Subunit F of the V-type ATP synthase from Bacillota poses a problem of mixed chemistry. At the site considered here, nonpolar side chains from helix and strand lie among acidic and other polar groups. A binder has to cover the greasy surface while leaving partners for any polar atoms it shields from water.

The target sequence is: MYRVAILGDRESVLAFQALGLEIYSPHDSGETRDTLDRLAREDVGVIFITEQLAVQIPETIARYDDALTPAVILIPSGAGSLGIGMDKINRNVEKAVGSNIL

The starting nanobody is: QVQLVESGGALVQPGGSLRLSCAASGFAVRTAWLRWYRQAPGKEREWVAGMIGERALTSYEDSVKGRFTISRDDARNTVYLQMNSLKPEDTAVYYCNVLRLRSYWGQGTQVTVSS

Modelled complex:
């Protein structure tokens, strides 16, 4: 059983809720760091994060660069990026955990 | 195969400027999360600057903000770090890095800021 989470502004991530992803919409860089680190401590397998949030917490992201879990994966944000984001999520979840769970 | 090759490191006087280059192959810099790190003797490698995605979103470590600028040339598939107002504490080996499910590193280039 693998948990998959996505962090981003509500507008960018809400559509993924229907796919069973845990949705988080932190409001600032401090909350974003705390959420990502907490999810890592909870053994979440894959954490997707929008580029806009990730750019605010570069050192936190770097902490997980080479970790087997969580696999921290950046995605574009905004409505125009949903199709690209979904495809990237499917490919990276399959690669990280050996099967497509979506 | 991902490859990153840094160049441009040199000895410079305090207050001077230097531009580092990172030639990339095996991926397009336009769509990647590009980062510069540095490692001073006896210290852990630390993040310096980053640029991400087609929008070229940038971020900088506080001590280099306003002095360093990350940029890229998509046609040459090259990433740059322009370093101005250099200080002795900027002395380090500088590494180019890309995150693509895992980190890939260049060999590093030495920057020395000394009178």
């Amino acid at each position: 059983m693998y948990r998959v989470a996505i962090l981003g502004d509500r507008e960018s991530v809400l559509a993924f809720q229907a796919l069973g992803l845990e949705i988080y919409s932190p409001h600032d860089s401090g909350e974003t760091r705390d959420t990502l680190d907490r999810l890592a401590r909870e053994d979440v397998g894959v954490i997707f994060i929008t580029e806009q949030l990730a750019v605010q917490i570069p050192e936190t992201i770097a902490r997980y660069d080479d970790a087997l879990t969580p696999a921290v994966i950046l995605i574009p944000s905004g409505a125009g990026s949903l199709g690209i984001g979904m495809d990237k999520i499917n490919r990276n979840v399959e690669k990280a955990v050996g099967s497509n769970i979506l | 195969q991902v490859q990153l090759v840094e160049s441009g490191g040199a000895l410079v006087q305090p207050g001077g400027s230097l531009r580092l280059s990172c030639a990339a192959s095996g991926f397009a810099v336009r769509t990647a999360w590009l980062r510069w790190y540095r490692q001073a003797p006896g210290k852990e490698r630390e993040w310096v600057a980053g640029m991400i995605g087609e929008r070229a979103l940038t971020s900088y470590e506080d001590s280099v903000k306003g002095r360093f600028t990350i940029s890229r040339d998509d046609a040459r598939n090259t990433v740059y770090l322009q370093m101005n107002s250099l200080k002795p504490e900027d002395t380090a080996v500088y590494y180019c890095n890309v995150l693509r499910l895992r980190s890939y590193w260049g060999q590093g280039t030495q920057v020395t800021v000394s009178s």

Numbering runs sequentially along each chain and follows no antibody scheme. All structures and outcomes here are computed, and none has been measured. Each mutant is made from, and compared with, the working design, meaning the best so far. Substitutions are always in the nanobody, whose binding loops are CDR1, CDR2 and CDR3.

## Mutant 1: Ser103Gly

Q: Ser103 in CDR3 rests against the target's Asp65 and hydrogen bonds to it. What does Ser103Gly do?

A: It is predicted to be strongly deleterious, and no reliable bound structure emerges. Glycine removes the hydroxyl and loosens the backbone, either of which could unsettle CDR3.

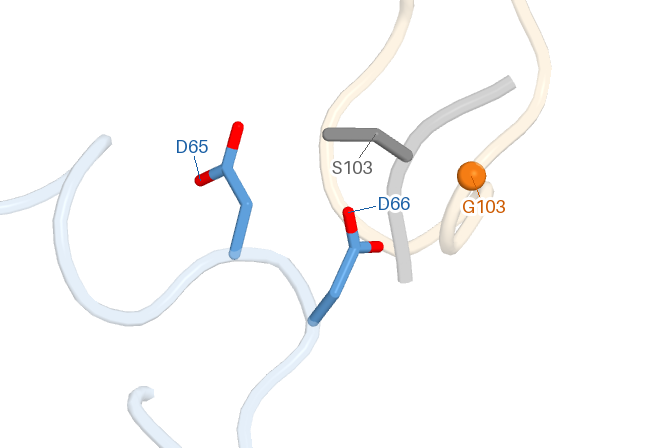
Ser103Gly laid onto the earlier pose near Asp65 and Asp66, with the old side chain gray, the new residue orange and target residues blue. Each close-up shows one of several predicted models, with close polar atoms joined by dashes; the discussion ignores those that don't recur across predictions.

## Mutant 2: Ser59Trp, Leu101Asp

Q: Ser59 in CDR2 touches the target's Val55 and hydrogen bonds to its backbone. Leu101 in CDR3 lies against target Asn92 and Lys95. How does Ser59Trp with Leu101Asp fare?

A: The mutant is predicted to bind far more weakly, with no dependable placement. Tryptophan may be too large for serine's niche, though the new charge at 101 could also be responsible.

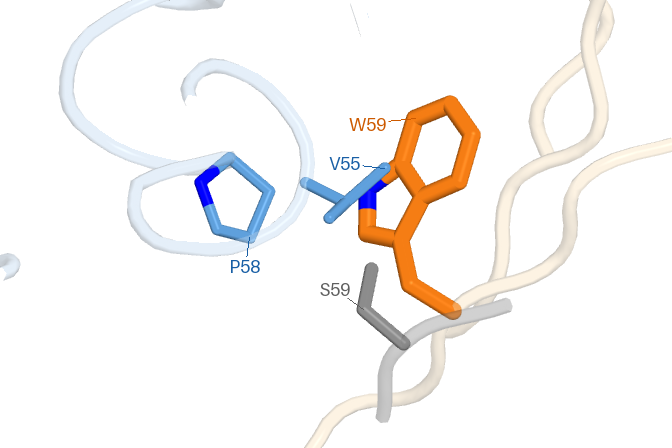
Ser59Trp near target Val55 and Pro58.

## Mutant 3: Ile52Leu, Gly53Ser

Q: In CDR2, Ile52 contacts the target's Glu51, Val55 and Leu74, while Gly53 grazes Glu51. What follows from Ile52Leu and Gly53Ser?

A: Weaker binding is predicted, and the pose is uncertain. Shifting a branch at 52 or restricting the backbone at 53 might distort the loop.

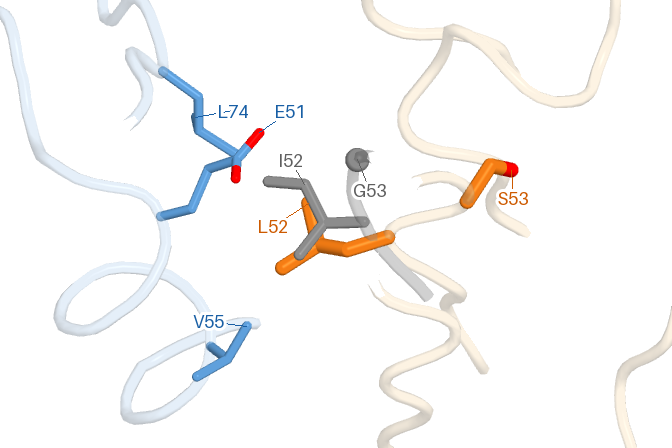
Ile52Leu and Gly53Ser near target Glu51, Val55 and Leu74.

## Mutant 4: Leu34Ala, Leu101Gln

Q: Leu34 in CDR1 has no consistent target contact, and Leu101 meets the target's Asn92 and Lys95. What is the effect of Leu34Ala with Leu101Gln?

A: The pair is predicted to be beneficial and gives the new working design. Neither new residue holds a steady contact, but nanobody Trp33 gains target Pro58 while framework Trp47 loses target Glu59. Glutamine may suit its polar surroundings, or alanine may let CDR1 resettle; the contacts do not decide.

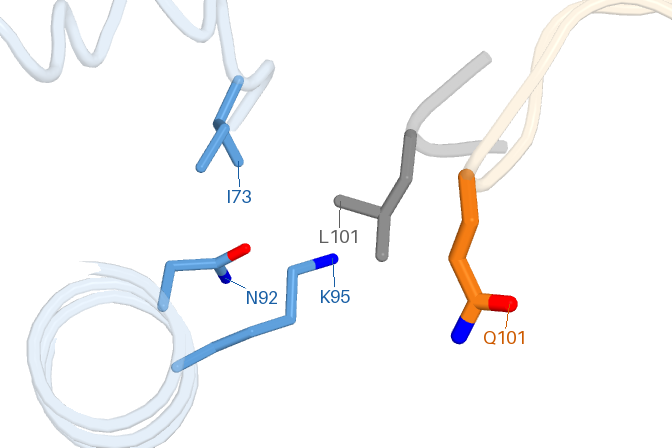
Leu101Gln near target Ile73, Asn92 and Lys95.

## Mutant 5: Ile52Ser

Q: Ile52 still covers the target's Glu51, Val55 and Leu74. What does Ile52Ser alone do?

A: Predicted binding falls sharply, and the nanobody finds no convincing pose. In this version of the design, serine probably fails to make up for the lost nonpolar packing.

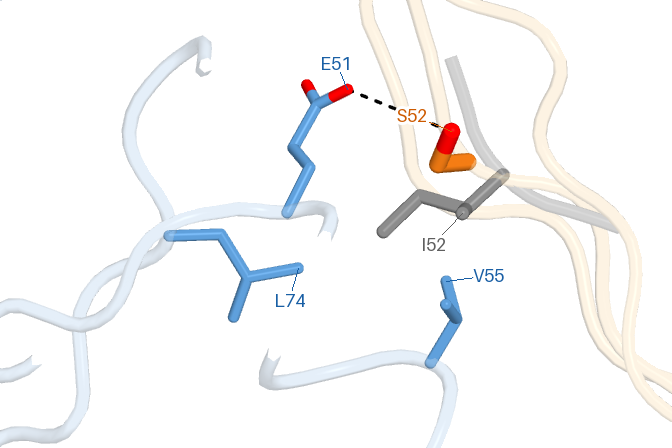
Ile52Ser near target Glu51, Val55 and Leu74.

## Mutant 6: Ser59Thr, Gln101Leu

Q: Ser59 hydrogen bonds to the backbone of target Val55, and Gln101 has no regular partner. How do Ser59Thr and Gln101Leu compare?

A: Together they are predicted to be deleterious. Thr59 touches Val55 without the hydrogen bond, and Leu101 leans on target Lys95. Threonine's methyl may turn its hydroxyl away, but the return to leucine could contribute too.

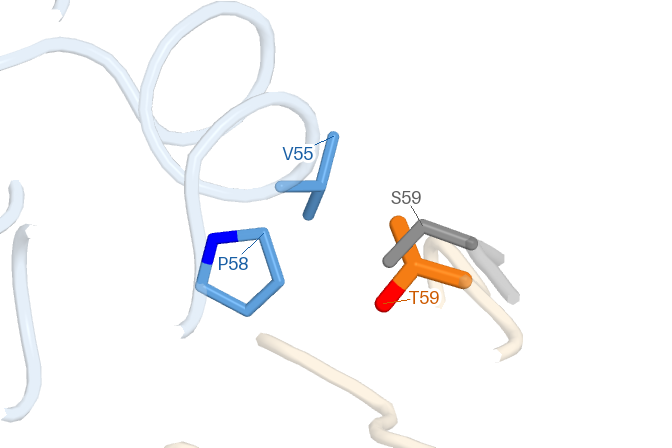
Ser59Thr near target Val55 and Pro58.

## Mutant 7: Glu54His, Ser59Thr

Q: Glu54 in CDR2 makes no lasting target contact, while Ser59 bonds to target Val55. What happens with Glu54His and Ser59Thr?

A: Much weaker binding is predicted, without a trustworthy pose. Threonine may again forfeit the hydrogen bond, although this mutant alone cannot separate that from the effect of histidine.

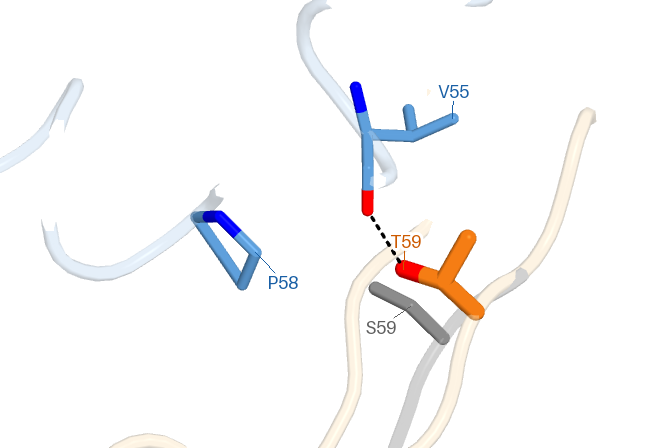
Ser59Thr near target Val55 and Pro58.

## Mutant 8: Arg35Lys, Gly53Asn

Q: Arg35 in CDR1 forms a salt bridge with the target's Asp65, and Gly53 brushes target Glu51. What comes of Arg35Lys with Gly53Asn?

A: The combination is predicted to be highly deleterious and leaves the binding mode unresolved. Lysine keeps the charge but lacks arginine's reach and forked hydrogen-bonding head. Asparagine could also crowd the loop.

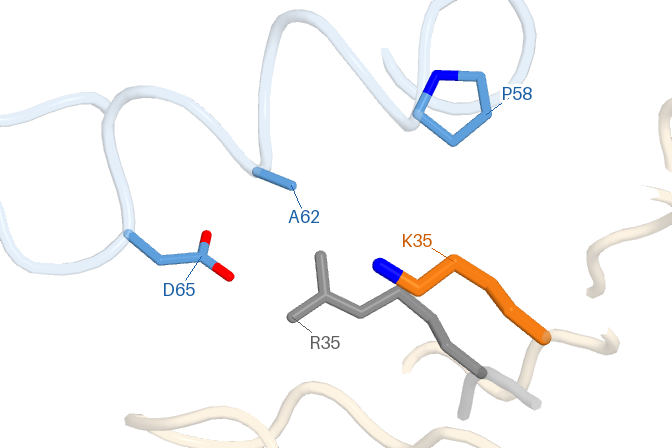
Arg35Lys near target Pro58, Ala62 and Asp65.

## Mutant 9: Glu54His

Q: Glu54 has no steady partner on the target. What does Glu54His do by itself?

A: It is predicted to bind more weakly. His54 also stays clear of the target, so contacts offer no explanation. The loss is smaller than in mutant 7, suggesting that Ser59Thr added to the damage there.

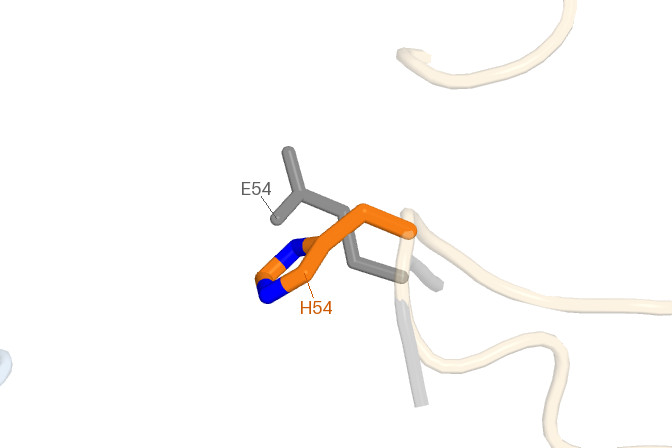
Glu54His, with no target residue close enough to draw.

## Mutant 10: Ile52Leu, Leu99Gly

Q: Ile52 meets the target's Glu51, Val55 and Leu74, and Leu99 in CDR3 lies against target Asp65. How does Ile52Leu with Leu99Gly fare?

A: The prediction is for weaker binding. Leu52 keeps isoleucine's contacts and Trp47 regains target Glu59, but Gly99 loses touch with the target. Asp65 also loses its salt bridge to Arg35 and its contact with Ser103. This hints that a side chain at 99 supports that cluster, though the substitution is not isolated.

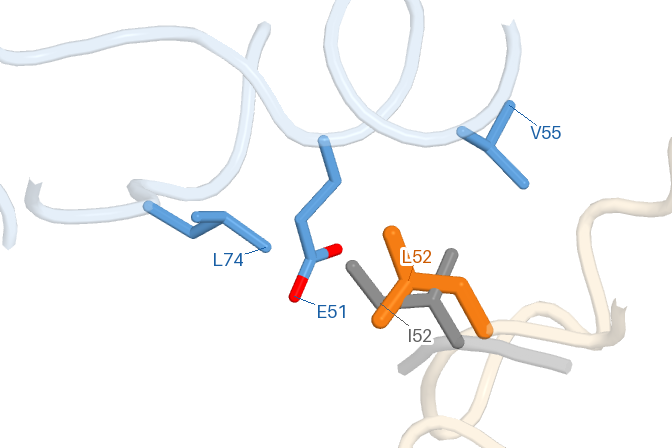
Ile52Leu near target Glu51, Val55 and Leu74.

## Mutant 11: Gly53Leu, Ser103Arg

Q: Gly53 skims the target's Glu51, and Ser103 sits against target Asp65. What results from Gly53Leu and Ser103Arg?

A: They are predicted to be strongly deleterious, with no credible complex. Arginine complements nearby acids in charge, but both substitutions add bulk where there may be little room.

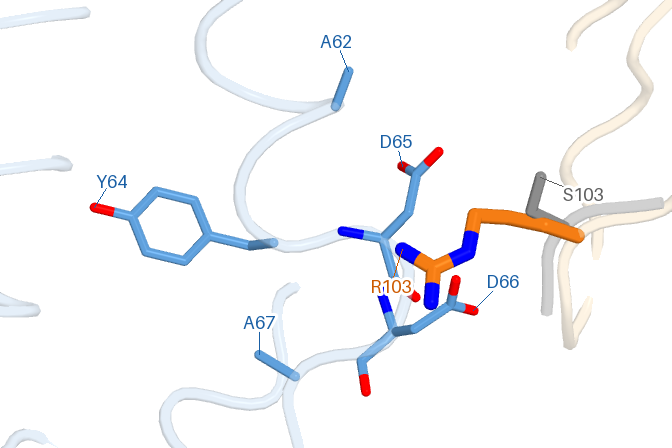
Ser103Arg laid onto the earlier pose near target Ala62, Tyr64, Asp65, Asp66 and Ala67.

## Mutant 12: Trp33Tyr

Q: Trp33 in CDR1 spans the target's Ala54, Val55, Pro58, Ile61 and Leu74. What does Trp33Tyr do?

A: This mutant is predicted to bind more tightly and becomes the working design. Tyr33 retains only Ile61 and Leu74, while nanobody Ile52 now reaches target Ala54. The smaller ring probably covers the essential nonpolar patch and lets CDR2 settle closer.

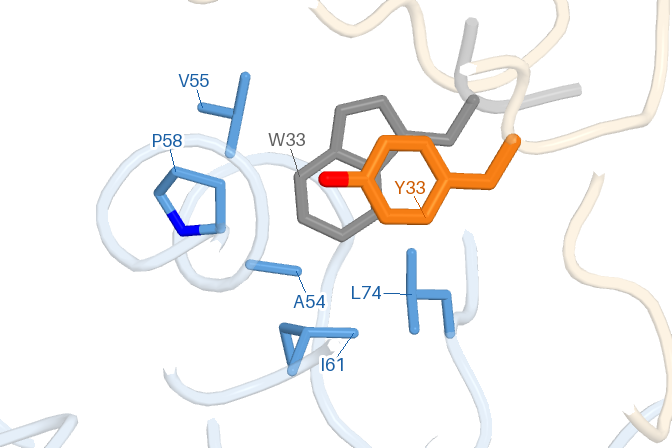
Trp33Tyr near target Ala54, Val55, Pro58, Ile61 and Leu74.

## Mutant 13: Thr58Trp, Ser103Ile

Q: Thr58 in CDR2 is at the edge of contact with target Val55, and Ser103 touches target Asp65. What is the effect of Thr58Trp with Ser103Ile?

A: A large drop in binding is predicted, and no pose can be trusted. Isoleucine would put hydrocarbon against a carboxylate, while tryptophan might disturb CDR2. Either could account for it.

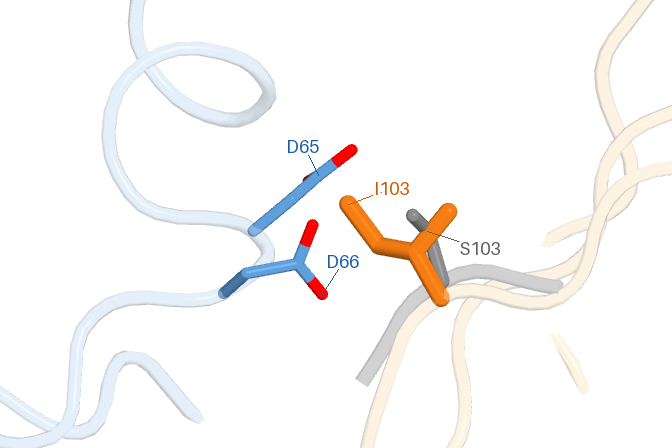
Ser103Ile laid onto the earlier pose near target Asp65 and Asp66.

## Mutant 14: Tyr33Trp, Gln101Phe

Q: Tyr33 covers the target's Ile61 and Leu74, and Gln101 now touches target Lys95. How do Tyr33Trp and Gln101Phe perform?

A: The mutant is predicted to bind far more weakly. Trp33 adds target Ala54 and Pro58, Phe101 meets Asn92 and Lys95, and Ile52 loses Ala54. Undoing mutant 12 probably explains part of the loss, and phenylalanine may suit its polar neighbors poorly. More contact need not mean a better fit.

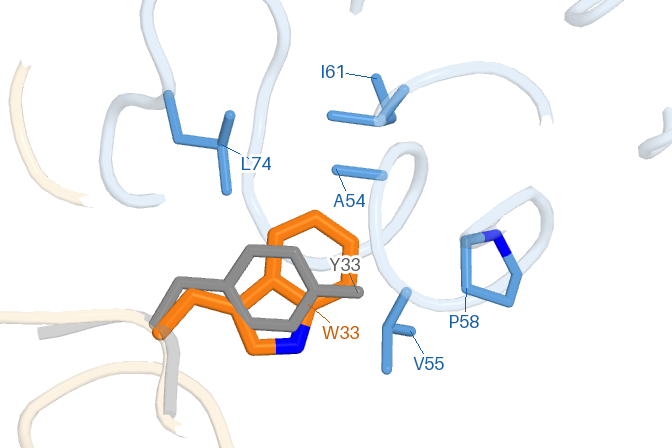
Tyr33Trp near target Ala54, Val55, Pro58, Ile61 and Leu74.

## Mutant 15: Ile52Ser, Arg55Asp

Q: Ile52 contacts the target's Glu51, Ala54, Val55 and Leu74. Arg55, also in CDR2, only grazes target Gln52 and Ser77. What follows from Ile52Ser with Arg55Asp?

A: The pair is predicted to be beneficial and is carried into the working design. Ser52 hydrogen bonds to target Glu51, as do the backbones of Gly53, Glu54 and Asp55. Asp55 also bonds to the side chain and backbone of target Ser77, and both Glu54 and Asp55 touch target Pro76.

The loop appears to cradle the Glu51 carboxylate, outweighing any repulsion from nearby Asp55. Ile52Ser alone was predicted to be strongly deleterious in mutant 5, so its value probably depends on Asp55, the since-added Tyr33, or both.

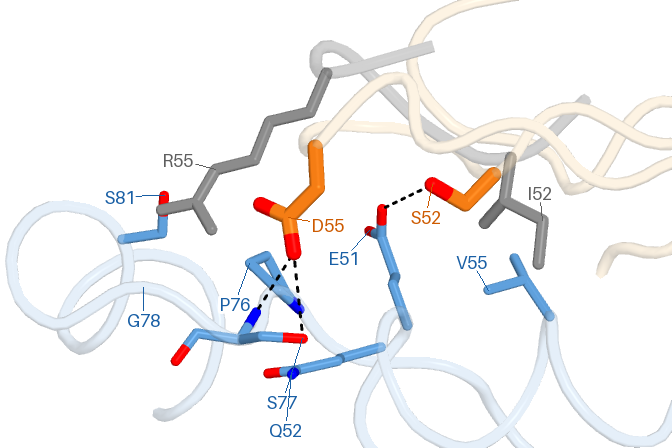
Ile52Ser and Arg55Asp near target Glu51, Gln52, Val55, Pro76 and Ser77.

## Mutant 16: Ser52Asn, Leu99Ile

Q: Ser52 hydrogen bonds to target Glu51, and Leu99 rests on target Asp65. What do Ser52Asn and Leu99Ile do?

A: Predicted binding is much weaker, with no settled pose. Asparagine may be too long for the cradle, or isoleucine's branch near the backbone may disturb CDR3.

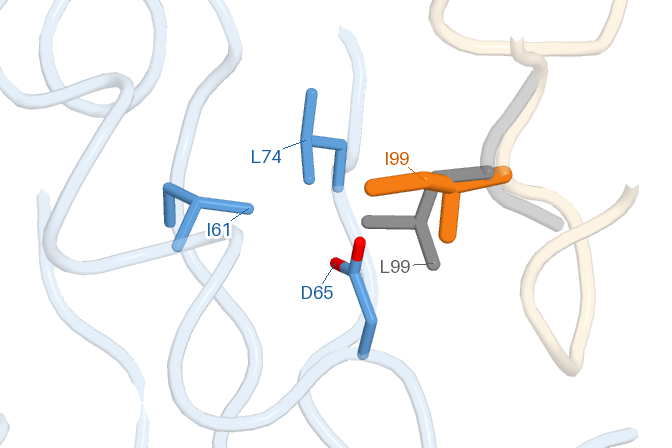
Leu99Ile laid onto the earlier pose near target Ile61, Asp65 and Leu74.

## Mutant 17: Asp55Tyr, Leu99Tyr

Q: Asp55 touches the target's Glu51, Pro76 and Ser77, hydrogen bonding to Glu51 and Ser77, while Leu99 meets target Asp65. How does Asp55Tyr with Leu99Tyr fare?

A: It is predicted to be deleterious. Tyr99 extends to target Val72 and Leu74, bonding to the Val72 backbone, and Ser103 bonds to Asp65. Tyr55 removes the like-charge pairing but loses the bond to the Ser77 side chain. Gly53 also releases Glu51, and Glu54 leaves target Ile84. Loosening of CDR2 plausibly outweighs the CDR3 gains.

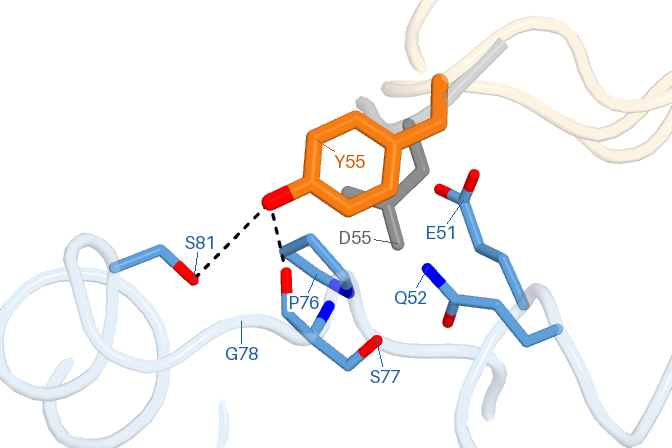
Asp55Tyr near target Glu51, Gln52, Pro76 and Ser77.

## Mutant 18: Glu54His

Q: Glu54 now touches the target's Pro76 and Ile84, and its backbone bonds to target Glu51. What does Glu54His do in this setting?

A: It is predicted to be neutral and is not kept. His54 retains the backbone bond and Pro76, though the Ile84 contact and Gly53's bond to Glu51 disappear. Unlike in mutant 9, the position now binds through its backbone, which may make the side chain less important.

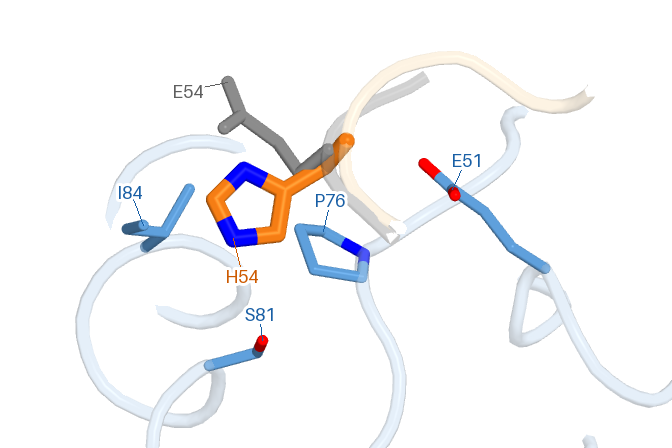
Glu54His near target Glu51, Pro76, Ser81 and Ile84.

## What this target wants

The best design is mutant 15, which carries Trp33Tyr, Leu34Ala, Ile52Ser, Arg55Asp and Leu101Gln. It has a confidently modelled interface and is predicted to bind far more tightly than the starting nanobody.

Its sequence is: QVQLVESGGALVQPGGSLRLSCAASGFAVRTAYARWYRQAPGKEREWVAGMSGEDALTSYEDSVKGRFTISRDDARNTVYLQMNSLKPEDTAVYYCNVLRQRSYWGQGTQVTVSS

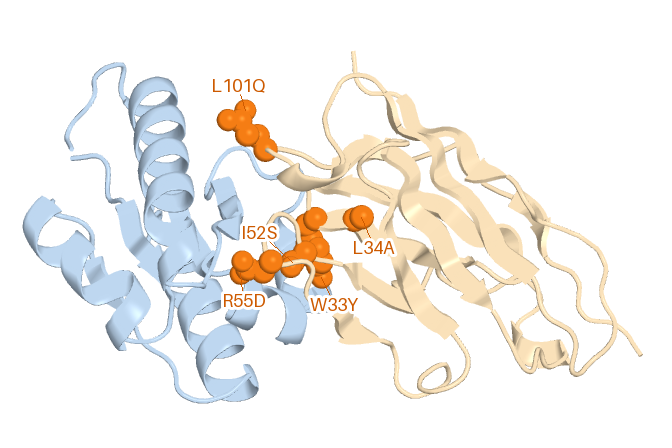
The final complex, with the target pale blue, the nanobody pale orange and side chains that differ from the start as orange spheres.

The predictions favor an aromatic contact flanked by polar anchors. Tyrosine is preferred to tryptophan at nanobody position 33, over the target's Ile61 and Leu74. Around target Glu51, they favor Ser52 together with Asp55, which also engages target Ser77, and a flexible Gly53. Small, polar Ser59 suits the backbone of target Val55, while Leu57 and Trp47 cover the neighboring helical surface.

At target Asp65, the favored arrangement is a salt bridge from Arg35, supported by Leu99 and Ser103. Polar Gln101 suits the edge of the site, where it hydrogen bonds to target Asn92 in the final model.

The predictions argue against Ile52Ser without its accompanying substitutions, and against glycine at 103. They also discourage added bulk at 53, 59 and 103 and nonpolar residues at 101, although that evidence comes from paired substitutions.